The starting design is a 92-residue minibinder with a four-stranded sheet and a helix, modelled against a RidA family protein from Actinomycetes. Every structure here, and every effect on binding, comes from computation rather than experiment.

Target sequence: MPQLSETNPSRGRRRLLGTGEHVAPQHYSPAVQFGELIWTSGQLPVGADGSTPTEFPQQVELTLDNLERTLQACGASLATVIKVTVYLADINDLNALNEVYARRFAPHGAPARTTVQVAAFRGTKRIELDAVAHREAATEDAESIHG

Starting binder sequence: RQRWEITFTYDDDSDDDGEEYEIILIANIDPNEYDPETGLTTYSVFAVVQIINPEDIVIPFRKPMKVEAKNLKEVRQVFKEWAYKVIEEHFQ

The predicted pose of the binder on its target:
Amino acid sequence: MPQLSETNPSRGRRRLLGTGEHVAPQHYSPAVQFGELIWTSGQLPVGADGSTPTEFPQQVELTLDNLERTLQACGASLATVIKVTVYLADINDLNALNEVYARRFAPHGAPARTTVQVAAFRGTKRIELDAVAHREAATEDAESIHG
Amino acid sequence: RQRWEITFTYDDDSDDDGEEYEIILIANIDPNEYDPETGLTTYSVFAVVQIINPEDIVIPFRKPMKVEAKNLKEVRQVFKEWAYKVIEEHFQ
């Protein structure tokens, strides 16, 4: 059947996720792809309106939502995360982190994780995290949509 | 749950030395509720178009959709229409 187009000559080159429809990254890329692997930048508990929830569990949820969105833009998902690094403002929030985090990863199996406390975040943020993931495999291809 | 991914090259330069873009269409499809009165299923579709320019920058376009359709073939058509419109508008 059609072995579609393994003609990507950039296989040995990284691909940089852009920040908008027409904007190249300036200081950092939201994610970098190399082969099947994706490295994300730090994800913060910031909504589309720039706000950060007051309560820590809601910050964890939003941060994981932002991670998921970034991964999906790269063809990955929470199901294909390999490693997460979590940065906390207060290590005593670890149990609260684990309640939300475990639930979000339960359908997929937990990836490797490192959690540490850092000295500070800007504003009221209490968590940041980044991830390494791999691209999600397509399910069985019944039909090509190439024209 | 299904996931579709289609990759092709797109030549933006109308002829000469051709700037080649890579386009990746991605969809994650989850069937939700079936309505026996209409015969339609509501599908949650998370659709992505990645346009990769010659400098290896990925420009993503994302659209969460709810699609009421009889089958996955109809869902595929809705997805393709959106995706090709995104591509057309980007290179316009």
């Amino acid at each position: 059947m059609p072995q579609l187009s393994e003609t990507n000559p950039s296989r040995g080159r990284r691909r940089l996720l852009g920040t908008g429809e027409h904007v190249a990254p300036q200081h950092y890329s939201p994610a970098v792809q190399f082969g099947e692997l994706i490295w994300t930048s730090g994800q913060l508990p910031v909504g589309a309106d720039g706000s950060t929830p007051t309560e820590f569990p809601q910050q964890v949820e939003l941060t994981l939502d932002n991670l998921e969105r970034t991964l999906q833009a790269c063809g990955a998902s929470l199901a294909t995360v390999i490693k997460v690094t979590v940065y906390l403002a207060d290590i005593n929030d670890l149990n609260a982190l684990n309640e939300v985090y475990a639930r979000r990863f339960a359908p997929h199996g937990a990836p490797a994780r490192t959690t540490v406390q850092v000295a500070a975040f800007r504003g009221t943020k209490r968590i940041e995290l980044d991830a390494v993931a791999h691209r999600e495999a397509a399910t069985e291809d019944a039909e090509s949509i190439h024209g | 749950r299904q996931r579709w991914e289609i990759t092709f090259t797109y030549d933006d330069d109308s002829d000469d030395d051709g700037e080649e873009y890579e386009i990746i269409l991605i969809a994650n499809i989850d069937p939700n509720e079936y309505d026996p009165e209409t015969g339609l299923t509501t599908y949650s579709v998370f659709a992505v178009v990645q346009i990769i320019n010659p400098e290896d920058i990925v420009i993503p376009f994302r659209k969460p959709m709810k699609v009421e359709a009889k089958n996955l073939k109809e869902v595929r058509q809705v997805f393709k229409e959106w995706a090709y419109k995104v591509i057309e508008e980007h290179f316009q």

The binder's fourth strand lies along the target, with D56 and V58 making backbone hydrogen bonds to target L16 and G18. Binder E22 and D56 form salt bridges with target R15 and R13, respectively, while P60 and R62 rest on the target helix around A73. On the first strand, binder R3 and E5 reach the target loop running from R135 to T139. Each trial edits the working design, the best one so far.

What does F8Y+I57Y do, given that F8 on the binder's first strand has no steady contact and I57 on the fourth only grazes target L16, G18 and P25? The pair is computed to be favorable and enters the working design. Y8 packs on target L4, S5 and E6, Y57 lies against target L16 and V23, and binder T7 now pairs backbones with target T7. Closer attachment to the target's N-terminal segment may explain the gain, though this trial cannot separate the edits.

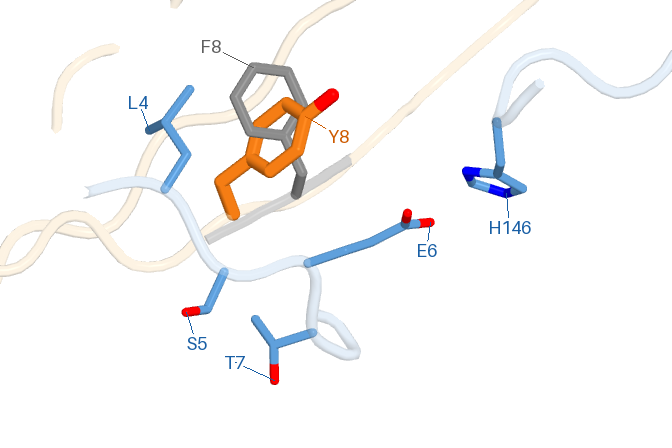
F8Y beside target L4, S5, E6 and T7, with the old side chain gray, the new one orange and target residues blue. These views use one predicted model apiece and draw its polar contacts as dashes; the description keeps to bonds found in a majority of the models.

How does R3L+W4L+Y10N+E88I fare? Binder R3 hydrogen-bonds to the backbone of target G75, E136 and T139, Y10 leans on target Q3 and L4, W4 has no steady partner, and E88 brushes target M1. The set is predicted to diminish binding sharply and is dropped. No reliable pose emerges. Leucine cannot supply arginine's side-chain hydrogen bonds, but any of the edits could contribute.

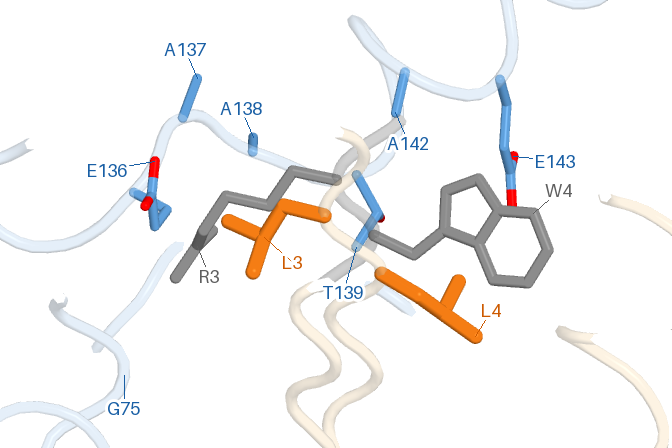
R3L and W4L with target G75 and E136 to T139.

Can the binder take T9H+E55D+Y57V+R62G? Its T9 hydrogen-bonds to the backbone of target S5, Y57 covers target L16 and V23, R62 meets target R69 and A73, and E55 sits free in a loop. This combination is computed to be highly unfavorable and is discarded. The model cannot place it with confidence. Threonine suits a strand and glycine tends to loosen one, so weakened strands are one possible cause.

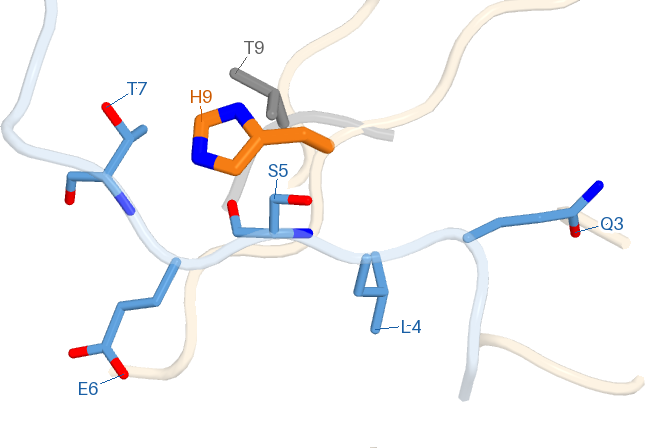
T9H, laid onto the earlier design's pose, beside target Q3 to T7.

What about Q2L alone, where the binder's glutamine only skims target T139, D141 and A142? Predicted binding is essentially unchanged, and Q2 stays. L2 hardly reaches target T139, while binder Y84 and E88 pick up target M1. This position seems too peripheral for a hydrophobic side chain to bury much surface.

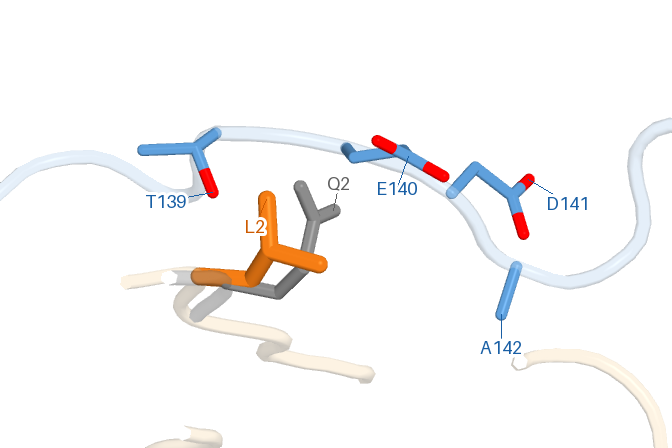
Q2L near target T139 to A142.

Suppose a charge and a hydroxyl go, in E22Q+Y57F: what follows? Binder E22, on the second strand, hydrogen-bonds to target S10 and forms a salt bridge with target R15, while Y57 packs on target L16 and V23. A large loss of binding is predicted, so neither edit is kept. F57 retains the tyrosine's partners, but Q22 offers R15 only a hydrogen bond, and binder D56 loses its own bridge to that arginine. Weaker charge pairing is the likelier cause, although it is not isolated.

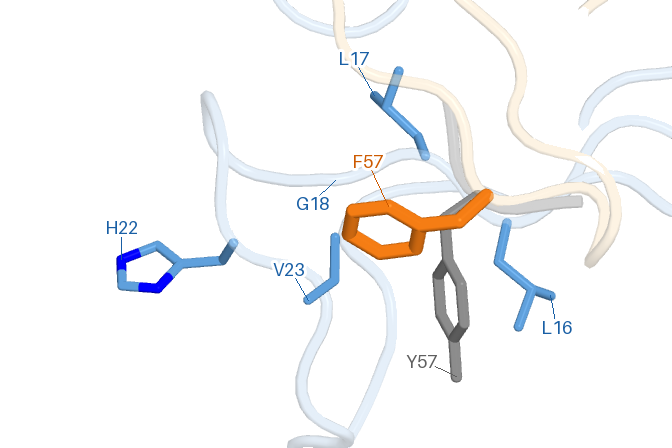
Y57F with target L16, L17, G18, H22 and V23.

What happens with T7I+Q50N+D56S+F61Y? Binder T7 lies along target T7 to P9, Q50 hydrogen-bonds to target Q33 and A73, D56 bridges target R13 and R15, and F61 has no lasting contact. The result is computed to be strongly unfavorable, and the working design stands. With no dependable pose, the reason is uncertain, but serine removes the charge facing those arginines and asparagine shortens the reach of position 50.

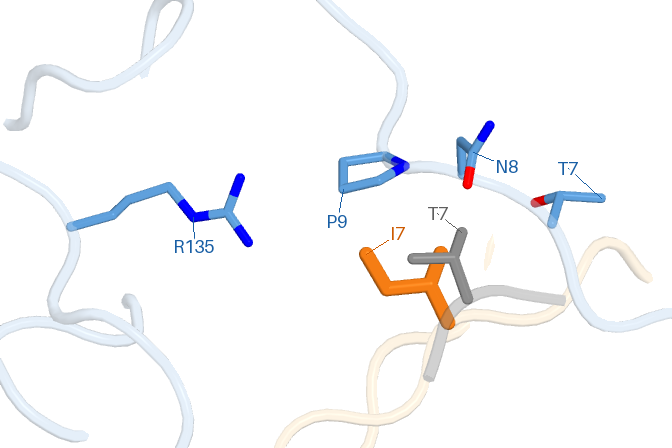
T7I beside target T7, N8, P9 and R135.

And E22D+D56K, which alters both binder acids that pair with target R15, one of which also pairs with R13? It is predicted to diminish binding greatly and is left behind. The complex has no trustworthy pose. Lysine would bring positive charge to an arginine-rich patch, and the shorter aspartate at 22 may fall short of its partner.

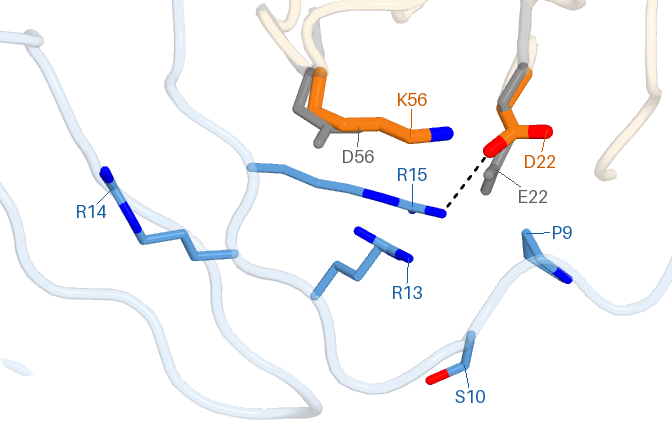
D56K and E22D with target P9, S10, R13, R14 and R15.

What does Y10K make of the spot where the binder's tyrosine rests on target Q3 and L4? The edit is computed to be unfavorable, so Y10 remains. K10 touches target P2 instead, and binder T7 slips off target N8. A flexible, charged chain probably covers this stretch less well than a broad ring.

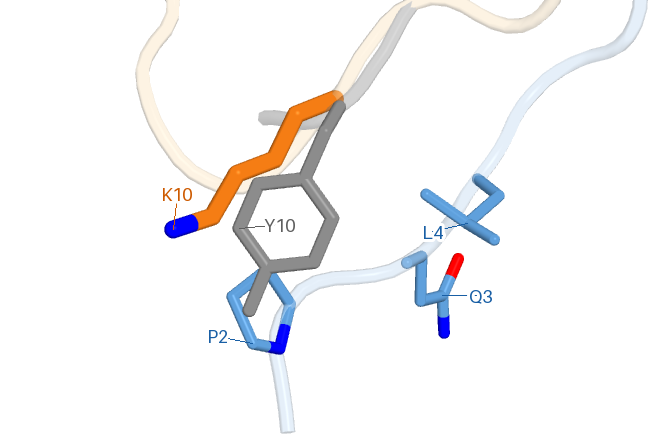
Y10K beside target P2, Q3 and L4.

How does the binder respond to R3Y+Q50M? Its R3 bonds to the backbone of target G75, E136 and T139, and its Q50, on the third strand, to target Q33 and the backbone of A73. Binding is predicted to fall steeply, and the pair is rejected. No convincing pose is found. Methionine cannot donate glutamine's hydrogen bonds, and tyrosine is a poor mimic of arginine, so either edit could remove a polar anchor.

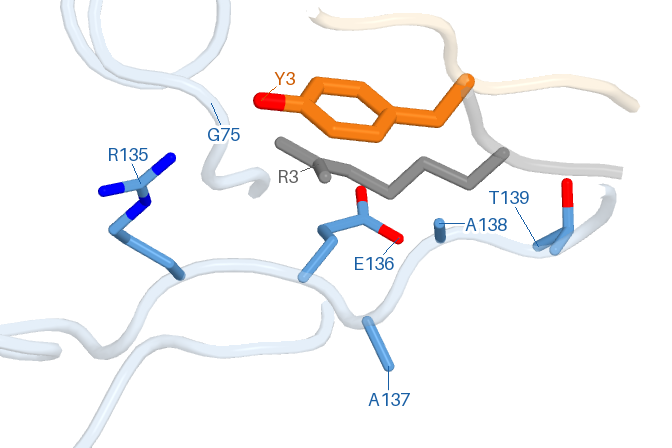
R3Y with target G75 and R135 to T139.

What of R3L+E5D, which replaces that same arginine and shortens a binder glutamate now only lightly touching target P9, R135 and A138? This is computed to be very unfavorable and is not retained. Again the pose is unresolved. Replacement of R3 is the common thread with the other R3L and R3Y variants, which suggests that the arginine matters, though it is never changed alone.

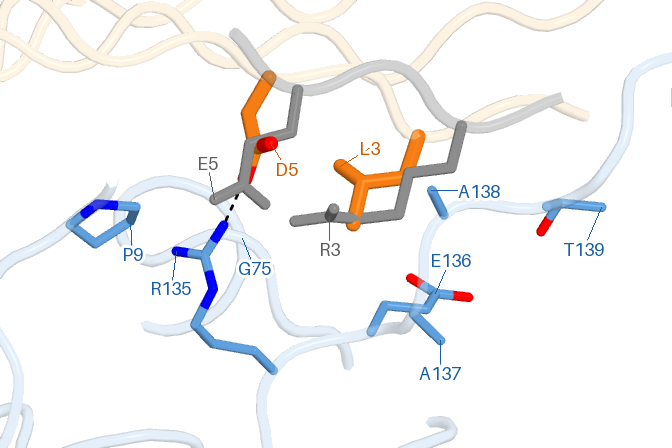
R3L and E5D with target P9, G75 and R135 to T139.

Where does I6K+P60A+F61Y+R62M lead? Binder I6 packs on target E6, P60 on target L17 and A73, and F61 on nothing steadily, while R62 touches target A73 and bonds to the backbone of R69. The set is predicted to boost binding, and the working design takes it on whole. K6 forms a salt bridge with target E6, A60 keeps A73, M62 lies on Q72 and A73, and Y61 stays free. Binder R3 also gains a bridge to target E136. The new charge pairs and the removal of a positive charge near target R69 could each help, but their shares are unknown.

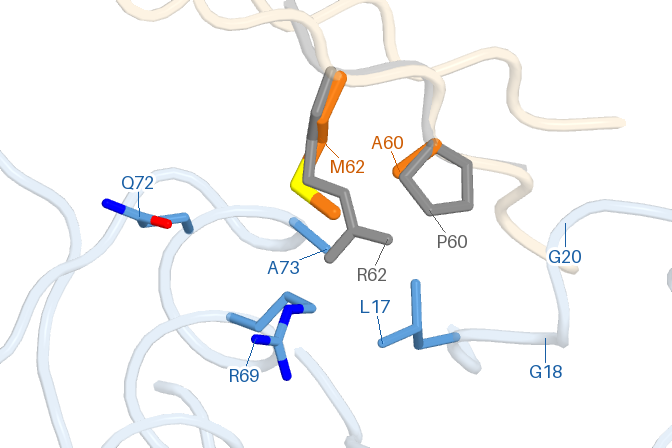
R62M and P60A with target L17, G18, R69, Q72 and A73.

What comes of T7Q, at a binder threonine that pairs backbones with target T7 and packs on T7, N8 and P9? It is computed to be unfavorable, and threonine stays. Q7 keeps the pairing and adds a hydrogen bond to the backbone of target N8, but packs only on P9. A compact side chain branched near the backbone probably suits this strand better than a long, flexible one.

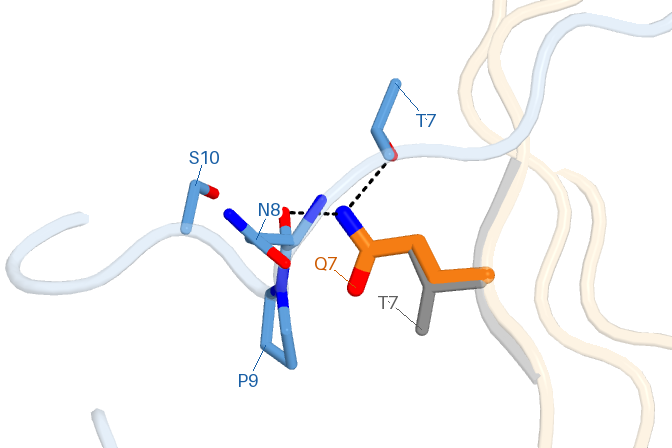
T7Q against target T7 to S10.

What is the effect of Q2D+E22T+Y57V+H90Y? Binder Q2 touches target T139, E22 bridges target R15, Y57 sits on target L16 and V23, and H90, in the helix, has no steady partner. These edits are predicted to diminish binding and are set aside. D2 and Y90 make no lasting contact, T22 scarcely reaches R15, and V57 only grazes L16 and G18. The lost salt bridge is a plausible cause, in line with the other variants at 22.

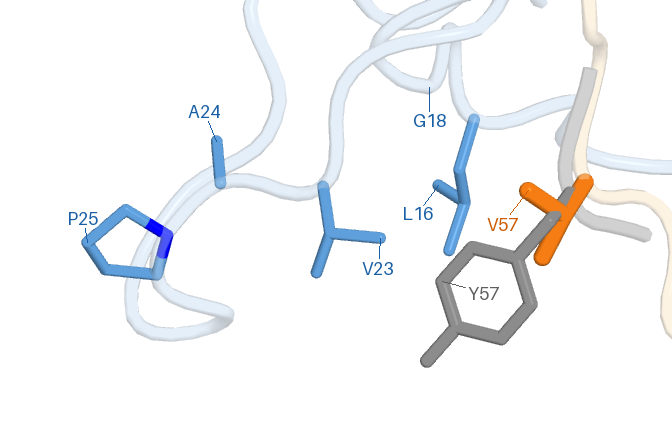
Y57V with target L16, G18, V23, A24 and P25.

How about Y10L+N28I, with binder Y10 now packing on target P2 and L4, and N28 on the second strand just brushing target E136? The outcome is computed to be unfavorable, and the working design is unchanged. L10 keeps both partners and I28 barely meets target A76, so the contacts give no clear explanation. Leucine may cover less surface than the ring, but the edit at 28 could equally be responsible.

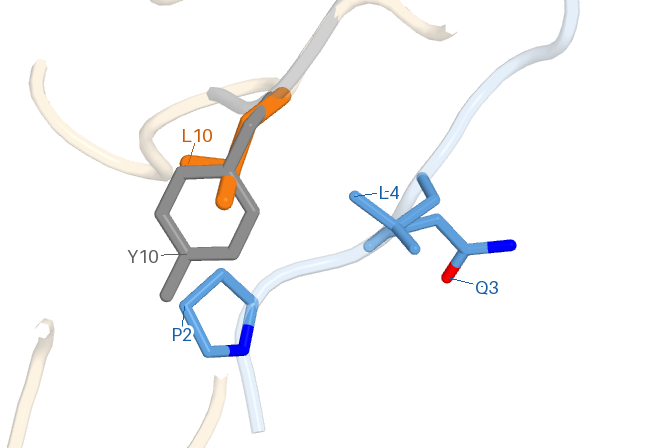
Y10L beside target P2, Q3 and L4.

What does W4Y+Y84E bring, when binder W4 has no steady contact and Y84, on the helix, packs against target L4? The pair is computed to be about neutral and is not adopted. Y4 remains unengaged and E84 shifts to target M1. Binder Y10 trades target P2 for a hydrogen bond to Q3, and binder R1 bridges target E136, so gains and losses may simply cancel.

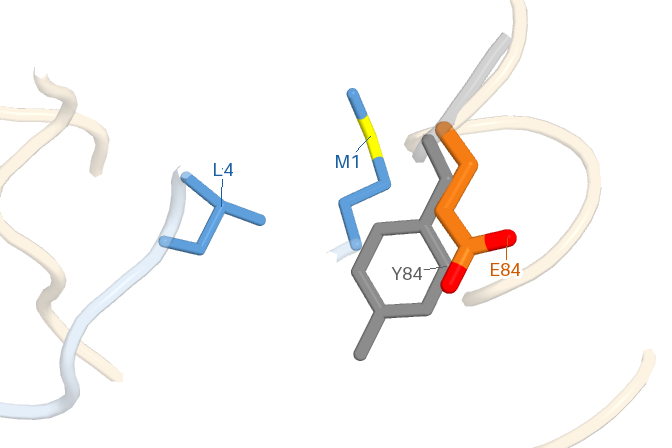
Y84E near target M1 and L4.

What does T7I do by itself, where the binder's threonine lies along target T7, N8 and P9? Little difference in binding is predicted, and T7 is kept. I7 preserves the backbone pairing and packs on target T7 and P9, while binder E22 and I52 switch from target R15 to R14. Isoleucine shares threonine's branching, so shape seems to count more than the hydroxyl. The earlier loss with T7I+Q50N+D56S+F61Y therefore probably arose from other edits.

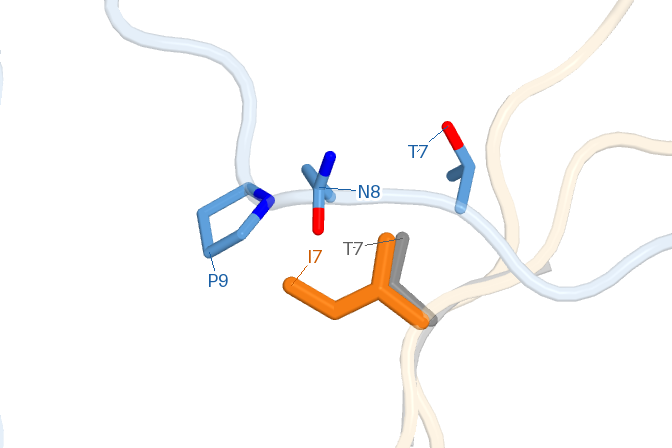
T7I against target T7, N8 and P9.

What if Y57I restores the binder's original residue, replacing the ring that lies on target L16 and V23? The edit is predicted to boost binding and joins the working design. I57 packs only on L16, and binder Q50 gains a hydrogen bond to target R135. Isoleucine may favor the strand conformation while reaching L16 better than valine. The result also suggests that F8Y drove the gain from F8Y+I57Y, though the surrounding sequence has since changed.

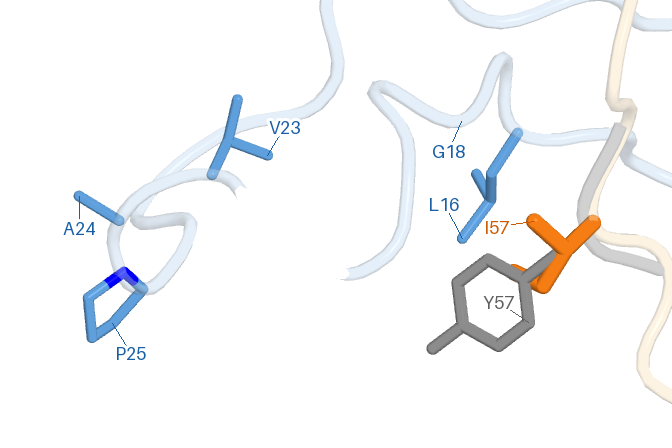
Y57I with target L16, G18, V23, A24 and P25.

How does I52Y play out on the binder's third strand, where isoleucine packs on target R15? It is computed to be strongly unfavorable, so I52 stays. Y52 still touches R15 and adds a hydrogen bond to target Q33, while binder R3 loses its bond to the backbone of target E136. These small changes hardly explain so large a drop, although the bulkier ring may strain the fit.

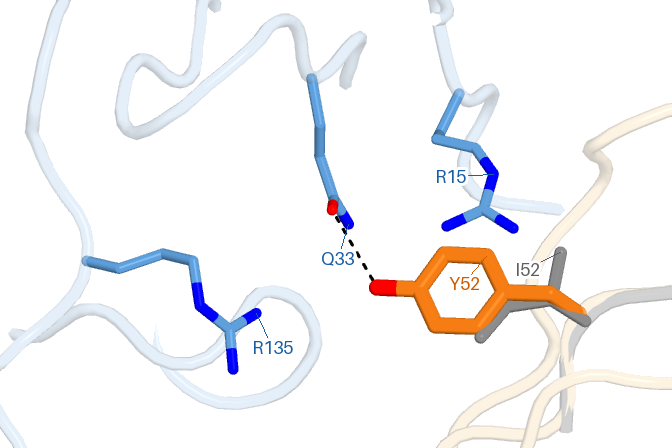
I52Y with target R15, Q33 and R135.

The best design overall is the one left by Y57I. It differs from the start by I6K+F8Y+P60A+F61Y+R62M, has a confidently modelled interface, and is predicted to bind far better.

Final binder sequence: RQRWEKTYTYDDDSDDDGEEYEIILIANIDPNEYDPETGLTTYSVFAVVQIINPEDIVIAYMKPMKVEAKNLKEVRQVFKEWAYKVIEEHFQ

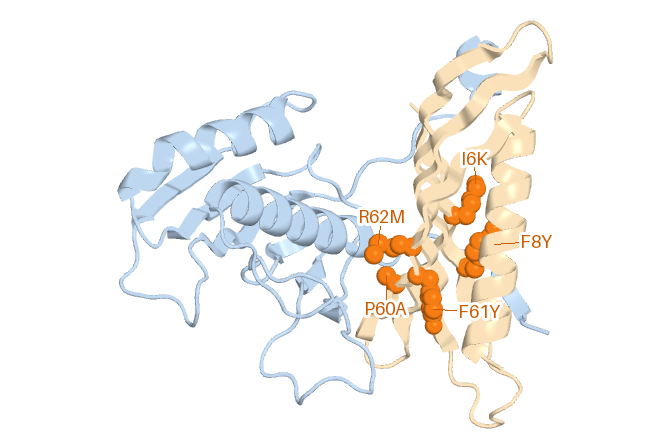
The final complex, with the target pale blue, the binder pale orange and side chains that differ from the start as orange spheres.

For this target, the predictions favor a binder that pairs strands along two stretches: binder positions 7, 9 and 11 with target T7, S5 and Q3, and binder 56 and 58 with target L16 and G18. Along the first, they favor threonine or isoleucine at 7 and tyrosine at 8 and 10. Near the second, they favor isoleucine at 52 and 57, with E22 and D56 facing the target's R13 and R15.

Binder R3 and Q50 appear to serve as polar anchors around target A73 to G75 and the R135 to T139 loop. The models also favor K6 opposite target E6, with A60 and M62 against the target helix, although that support, like the case for the anchors and acids, comes from combined edits. They argue against removing the acids or those anchors, against glutamine at 7 or lysine at 10, and against tyrosine at 52 or 57, even where the larger side chain adds a contact.